Interviewer: The target is a RES domain-containing protein from Arcicella: MDVFRISKFKRARDLSGFGASLKGQRWNRRGTSLLYTASHRSLALLEVLVHIGEYYPEDDYAIITLDIPEHQVTILDSSILPKDWAKIFDAGVLASFTDHWLKKEQSIAFEVPSAIVPQETNYLINPLHPDFQDVKIKNIEKFTFDERFFKDVID

The starting minibinder is: QISEEEKKLLKKLVKVIRRMEENNDRADMKEFQKLFQAMMDRGYEDQLDNLYDMYAENDEEYEEYLEEQ

Co-folded model of the target and the binder:
Amino acid sequence: MDVFRISKFKRARDLSGFGASLKGQRWNRRGTSLLYTASHRSLALLEVLVHIGEYYPEDDYAIITLDIPEHQVTILDSSILPKDWAKIFDAGVLASFTDHWLKKEQSIAFEVPSAIVPQETNYLINPLHPDFQDVKIKNIEKFTFDERFFKDVID
Amino acid sequence: QISEEEKKLLKKLVKVIRRMEENNDRADMKEFQKLFQAMMDRGYEDQLDNLYDMYAENDEEYEEYLEEQ
């Protein structure tokens, strides 16, 4: 199955989830590597836009298509999530819901709801899973943001 | 004042980061998590915060920092 990620072009081939480990993110504790991907290219765009500042970034970006074996996906039961979970930004609060999946090495990917579009899903990829080599880069393309997302730079 | 222990752990961490970025090796990723956790357990978080800040904000500074360690 195809999943999508937008990142800086120089990091497009990096599947280690290293960047997410440095401070932790929504679903991983600080020091735990996860690779964050989205079910759609448009959702991948929304997910990166919330982290980009007010101005058009100077770095080149890429959109990456990954293929994940369909039998290697575990689905989070979202009914167990706390009320207003999408507004929880503190690293580690939601990470408890990934602890068992990570510890047991249950599957390559964990399907979770998007905090931005809760009716859609993101895929957390465990780069330390024994079968991670079955995750393949299908495509890397240069990605150009629409300038209307950003403030103008005035001299 | 950075202790000798903190400097030694930071050097090991940077070495594994450089290998991991080049090869994407599972063993190096495991070593990274181990060293990162060791630094957190000892309260050396200021170095990890600095690493994140450079990684997130300034690729040239980040690359220079890795080379200098």

Designer: All structures and binding outcomes here are computational predictions, not experimental measurements.

Interviewer: What does p.Phe36Arg do in the binder's second helix?

Designer: Predicted affinity falls sharply, so the starting design remains the template we build on. Phe36 rests against target Leu22, Arg30 and Gly31. Arginine loses the Leu22 contact and brings a positive charge near target Arg30, probably trading hydrophobic packing for repulsion.

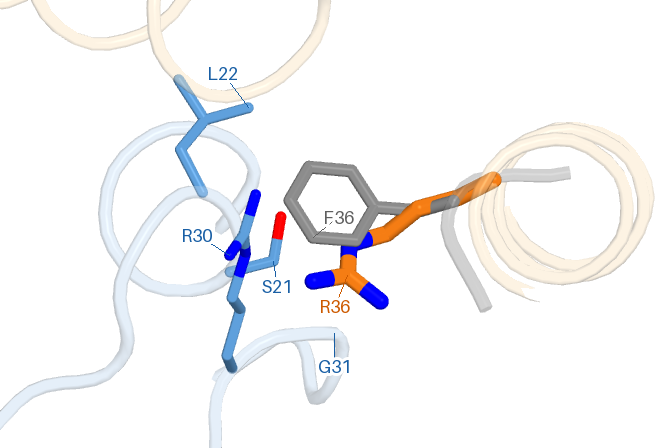
The p.Phe36Arg site, with the old side chain gray, the new one orange, and target Ser21, Leu22, Arg30 and Gly31 blue. Each close-up shows one of several predicted models, with close polar atoms joined by dashes; only those that persist from model to model count as bonds in the text.

Interviewer: How about p.Asn24Gln, in the loop before helix 2, with p.Lys30Arg in that helix?

Designer: This candidate is a better predicted binder and becomes the template. Asn24 only grazes the target, whereas the longer glutamine hydrogen-bonds to the backbone of target Arg13 and Leu15. Binder Arg30 stays against target Leu128 and takes over from binder Arg26 in a salt bridge to target Glu105. Either mutation could account for the gain.

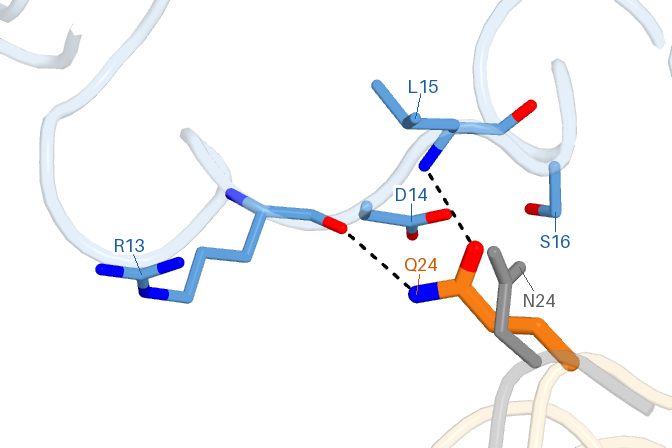
The p.Asn24Gln site with target Arg13, Asp14, Leu15 and Ser16.

Interviewer: And p.Gln33Glu, also in helix 2?

Designer: Predicted affinity rises, and the mutation joins the template. Glutamate keeps glutamine's hydrogen bond to the backbone of target Ser33 and adds one to its side chain. A carboxylate is a good partner for a hydroxyl, which plausibly explains the improvement.

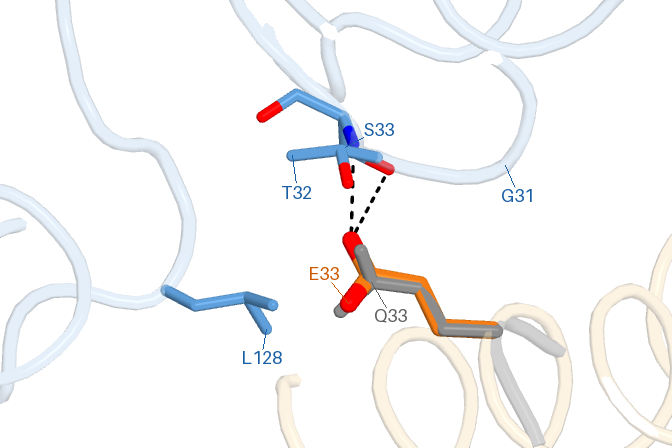
The p.Gln33Glu site with target Gly31, Thr32, Ser33 and Leu128.

Interviewer: What happens one helical turn earlier, with p.Met29Ile?

Designer: It scores about level with the template and is not kept. Both side chains lie against target Ser16, Pro127 and Leu128, so this patch seems to accept either a flexible or a branched hydrophobic residue.

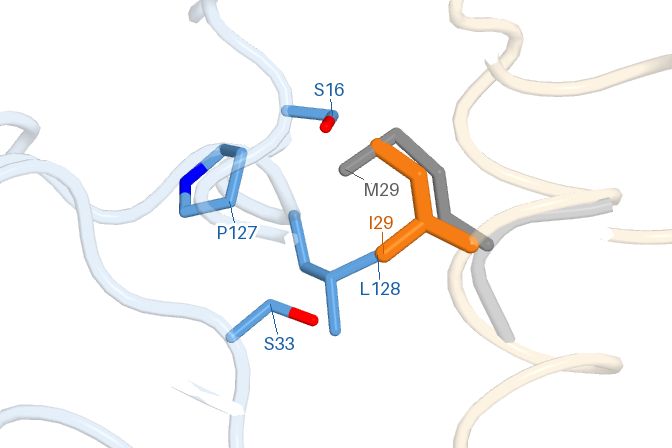
The p.Met29Ile site with target Ser16, Ser33, Pro127 and Leu128.

Interviewer: What about p.Glu57Asn in helix 3?

Designer: Predicted affinity is essentially unchanged, and the template stays. Neither residue makes a lasting target contact in this comparison. Binder Leu51 slips off target Leu22, apparently at little cost.

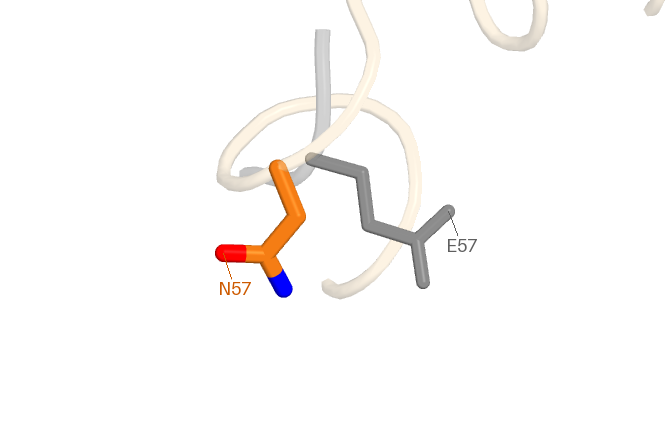
The p.Glu57Asn site, with no target residue near enough to draw.

Interviewer: Suppose p.Met40Ser in helix 2 comes with p.Tyr55Phe in helix 3?

Designer: The pair is predicted to bind far more weakly and is dropped. The short serine loses methionine's contact with target Arg30. Tyr55 lies against target Arg11, Phe18, Gly19 and Leu22, and its own backbone hydrogen-bonds to that arginine; phenylalanine retains only the Phe18 contact. Both positions lose packing, so the blame cannot be divided.

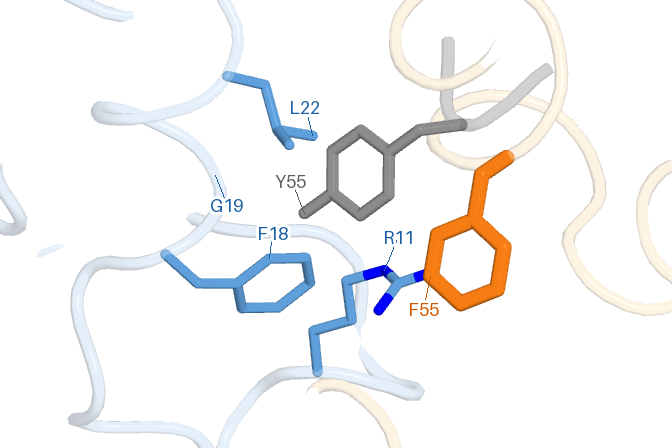
The p.Tyr55Phe site with target Arg11, Phe18, Gly19 and Leu22.

Interviewer: And p.Tyr55Phe with its neighbour p.Ala56Val?

Designer: That scores far below the template. Phe55 again holds only target Phe18, while valine merely brushes the target where alanine had no stable contact. The shared mutation is the likely cause, though it is never tested alone. Tyrosine's hydroxyl may help seat the ring, but the lost hydrogen bond belongs to its backbone.

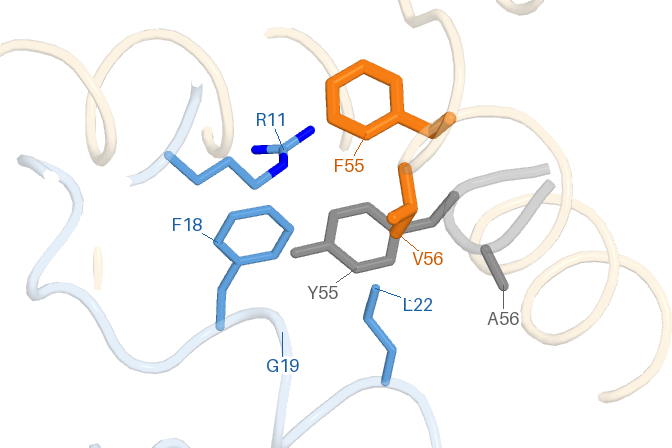
The p.Tyr55Phe and p.Ala56Val sites with target Arg11, Phe18, Gly19 and Leu22.

Interviewer: How does p.Ile17Phe in helix 1 fare alongside p.Met29Gln?

Designer: It makes a much poorer predicted binder. Position 17 still touches target Phe18. Gln29 stays against target Pro127 and Leu128 and adds hydrogen bonds to target Ser33 and the Ser16 backbone, while binder Gln24 loses its bond to target Arg13. Burying a polar amide may cost more than those new bonds repay, or the bulkier Phe17 may fit poorly.

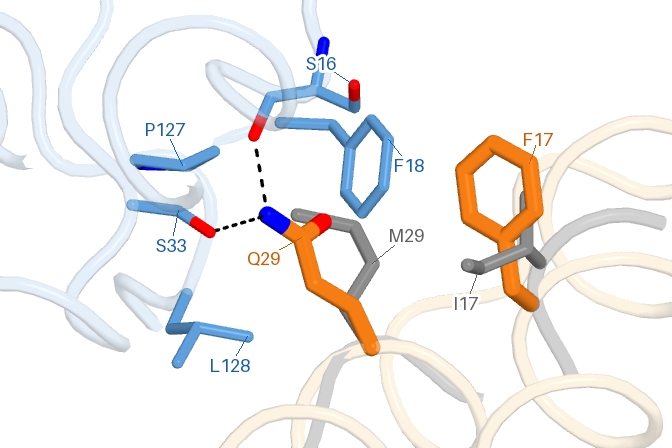
The p.Met29Gln and p.Ile17Phe sites with target Ser16, Phe18, Ser33, Pro127 and Leu128.

Interviewer: What does p.Tyr55Glu do on its own?

Designer: Predicted affinity falls steeply. Glutamate forms a salt bridge with target Arg11 and still touches Leu22, but leaves target Phe18 and Gly19. The charge pair apparently cannot replace tyrosine's broad coverage.

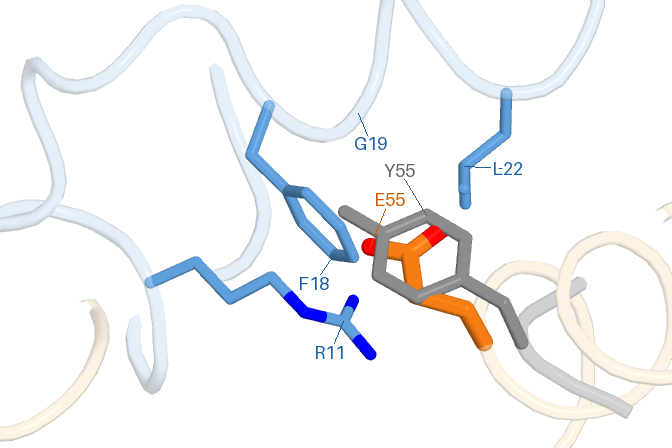
The p.Tyr55Glu site with target Arg11, Phe18, Gly19 and Leu22.

Interviewer: And p.Leu48Tyr, earlier in helix 3?

Designer: This candidate is predicted to bind much more weakly. The backbone of Leu48 hydrogen-bonds to target Arg30, whereas tyrosine bonds to the backbone of target Leu22. The binder shifts, and its Gln24 loses the bonds to target Arg13 and Leu15. The large ring probably cannot fit without displacing other parts of the interface.

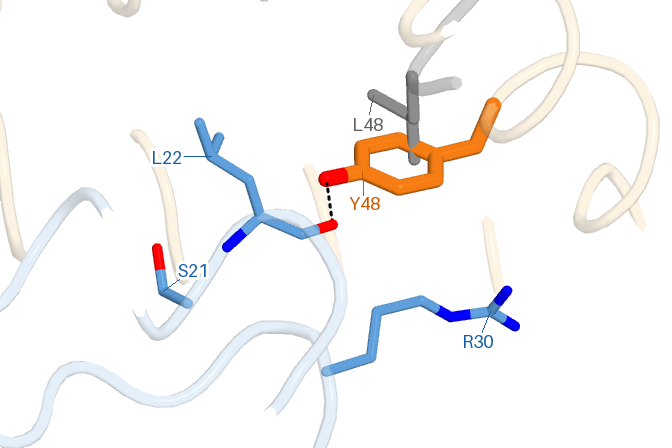
The p.Leu48Tyr site with target Ser21, Leu22 and Arg30.

Interviewer: What if p.Leu48Tyr is paired with p.Tyr62Phe in helix 4?

Designer: It too scores far below the template. Tyr48 again bonds to the backbone of target Leu22, and the same loop bonds disappear. Position 62 loses only a glancing contact with target Phe18. Since p.Leu48Tyr is so damaging alone, it probably suffices to explain this.

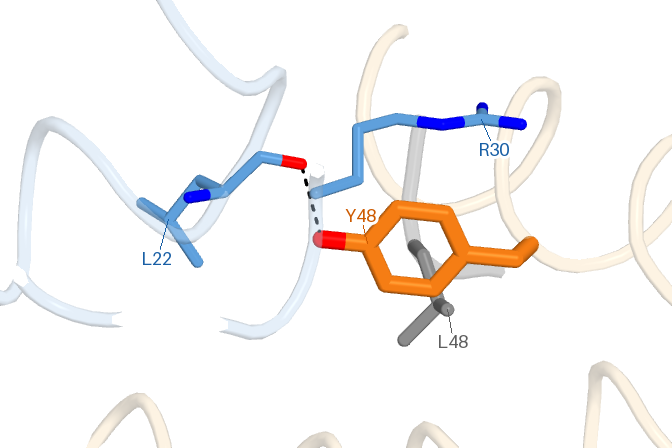
The p.Leu48Tyr site with target Leu22 and Arg30.

Interviewer: How about the reversion p.Gln24Asn with p.Tyr52His in helix 3?

Designer: Predicted affinity falls, so neither is kept. Asparagine bonds to the target backbone at Leu15 and Ser16 instead of Arg13 and Leu15. Histidine keeps tyrosine's contacts with target Leu22 and Lys23, while binder Glu33 loses its bond to the target Ser33 side chain. Either the shorter amide or the smaller, more polar ring could be responsible.

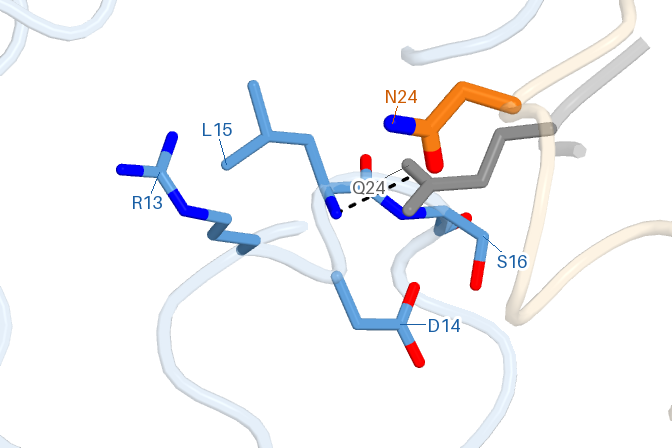
The p.Gln24Asn site with target Arg13, Asp14, Leu15 and Ser16.

Interviewer: What comes of p.Phe32Met in helix 2?

Designer: It is predicted to bind about as tightly as the template, which keeps Phe32. Methionine gives up target Ser21 but still meets Phe18, suggesting that a hydrophobic chain can stand in for the ring here.

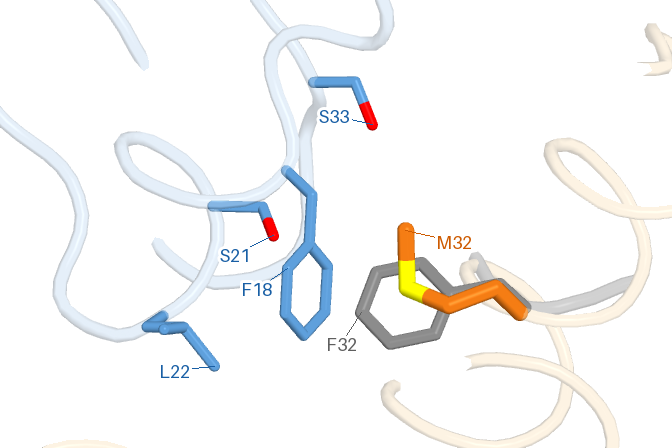
The p.Phe32Met site with target Phe18, Ser21, Leu22 and Ser33.

Interviewer: And p.Arg26Pro, early in helix 2, with p.Tyr55Ala?

Designer: That is a far poorer predicted binder. Arg26 lies against target Leu128 and Pro130, whereas proline only skims Leu128. Alanine keeps none of Tyr55's contacts, and binder Arg30 loses its salt bridge to target Glu105. The result fits the other Tyr55 replacements, although proline may contribute.

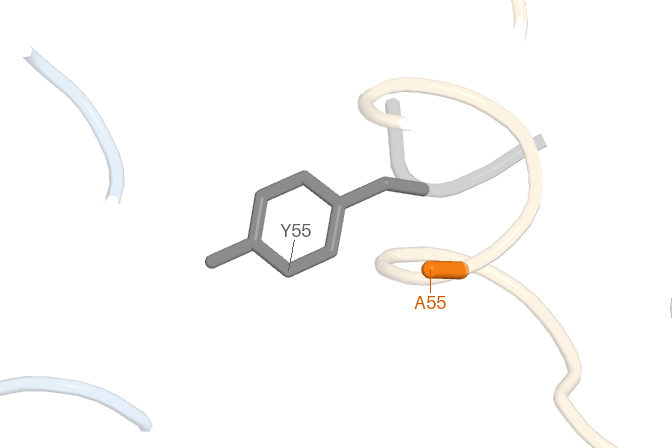
The p.Tyr55Ala site, with the old binder overlaid on the new pose and no target residue near enough to draw.

Interviewer: What about p.Met29Ile together with p.Glu45Asn in helix 3?

Designer: This candidate scores above the template and replaces it. Ile29 keeps methionine's partners, and position 45 hardly reaches target Arg30 before or after. Binder Met20 gains target Ser16, and binder Glu21 gains target Phe18 while nearing the like-charged Asp14; binder Gln24 loses its bonds to the target backbone. Since p.Met29Ile alone is neutral, p.Glu45Asn or the combination seems to matter, but the contacts do not clearly show why.

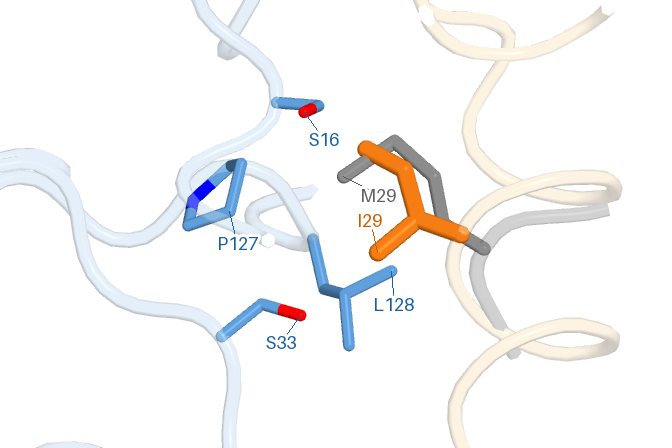
The p.Met29Ile site with target Ser16, Ser33, Pro127 and Leu128.

Interviewer: How does p.Glu21Leu in helix 1 do with p.Gln24Asn?

Designer: It scores below the new template. Leucine keeps the contact with target Phe18 and removes the like charge near target Asp14, and Asn24 bonds to the backbone of target Leu15 and Ser16. Those changes look favorable and do not explain the decline. Distant losses might: binder Glu57 and Asp59 lose their backbone hydrogen bonds to target Lys8 and Asp59, respectively.

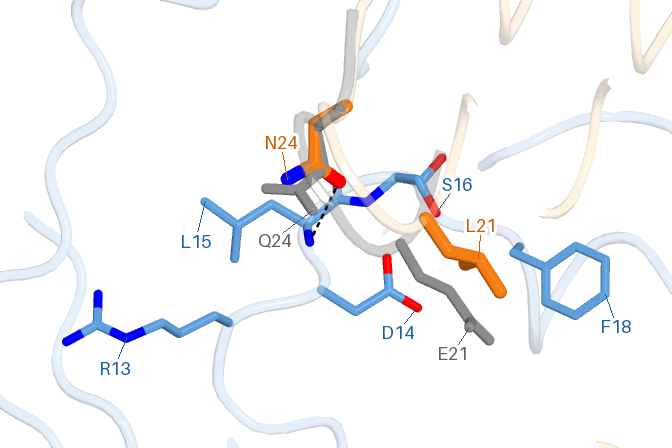
The p.Gln24Asn and p.Glu21Leu sites with target Arg13, Asp14, Leu15, Ser16 and Phe18.

Interviewer: And p.Phe36Trp with p.Asp59His, the latter in helix 4?

Designer: Predicted affinity falls a long way, and the template stands. Tryptophan keeps phenylalanine's partners, but nearby binder Met40 loses target Arg30, possibly through crowding. Histidine makes no lasting contact, giving up aspartate's salt bridge with target Lys8. Either mutation could drive the loss.

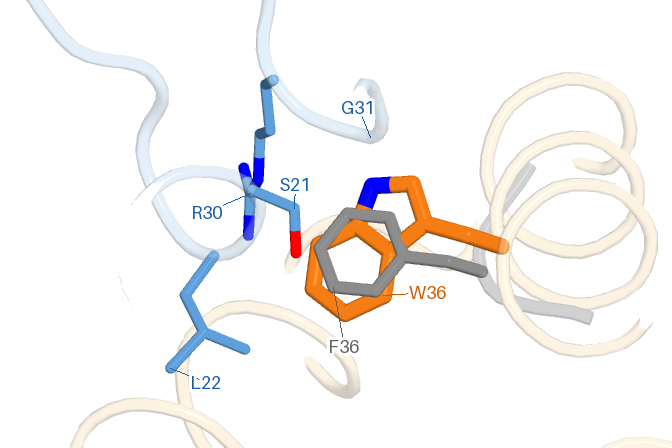
The p.Phe36Trp site with target Ser21, Leu22, Arg30 and Gly31.

Interviewer: Which design is best overall?

Designer: The one carrying p.Asn24Gln, p.Met29Ile, p.Lys30Arg, p.Gln33Glu and p.Glu45Asn. It is a far better predicted binder than the start, with a confidently modelled interface: QISEEEKKLLKKLVKVIRRMEENQDRADIREFEKLFQAMMDRGYNDQLDNLYDMYAENDEEYEEYLEEQ

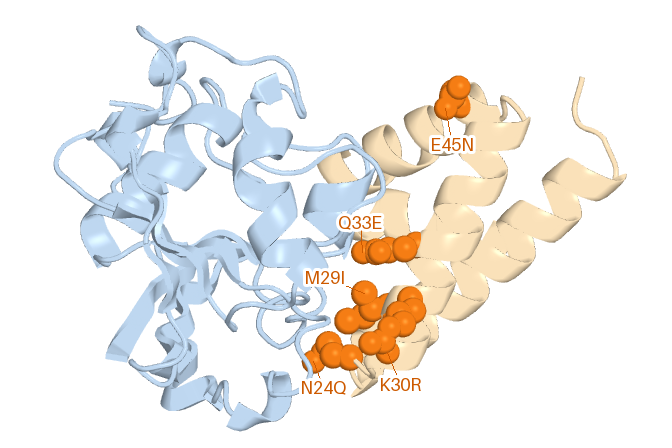
The whole final complex, with the target pale blue, the binder pale orange, and side chains that differ from the start as orange spheres.

Interviewer: What does this target want from a binder?

Designer: The predictions favor hydrophobic cover over target Phe18 and Leu22, supplied by binder Ile17, Met20, Phe32, Phe36, Leu51, Tyr52 and Tyr55. Tyrosine at 55 and phenylalanine at 36 look especially important, since every candidate replacing either scores far lower. Position 32 also accepts methionine, and either isoleucine or methionine at 29 suits target Pro127 and Leu128.

Among polar contacts, the clearest gain is binder Glu33 bonding to target Ser33. Binder Gln24 and Arg30 are favored as a pair, as are Ile29 and Asn45. Binder Asp49 and Asp59 provide negative charges for target Arg30 and Lys8, respectively.

The predictions argue against arginine at binder position 36, tyrosine at 48 and, less certainly, a polar residue at 29. A new hydrogen bond or salt bridge does not ensure higher predicted affinity, particularly when it costs packing or moves the binder.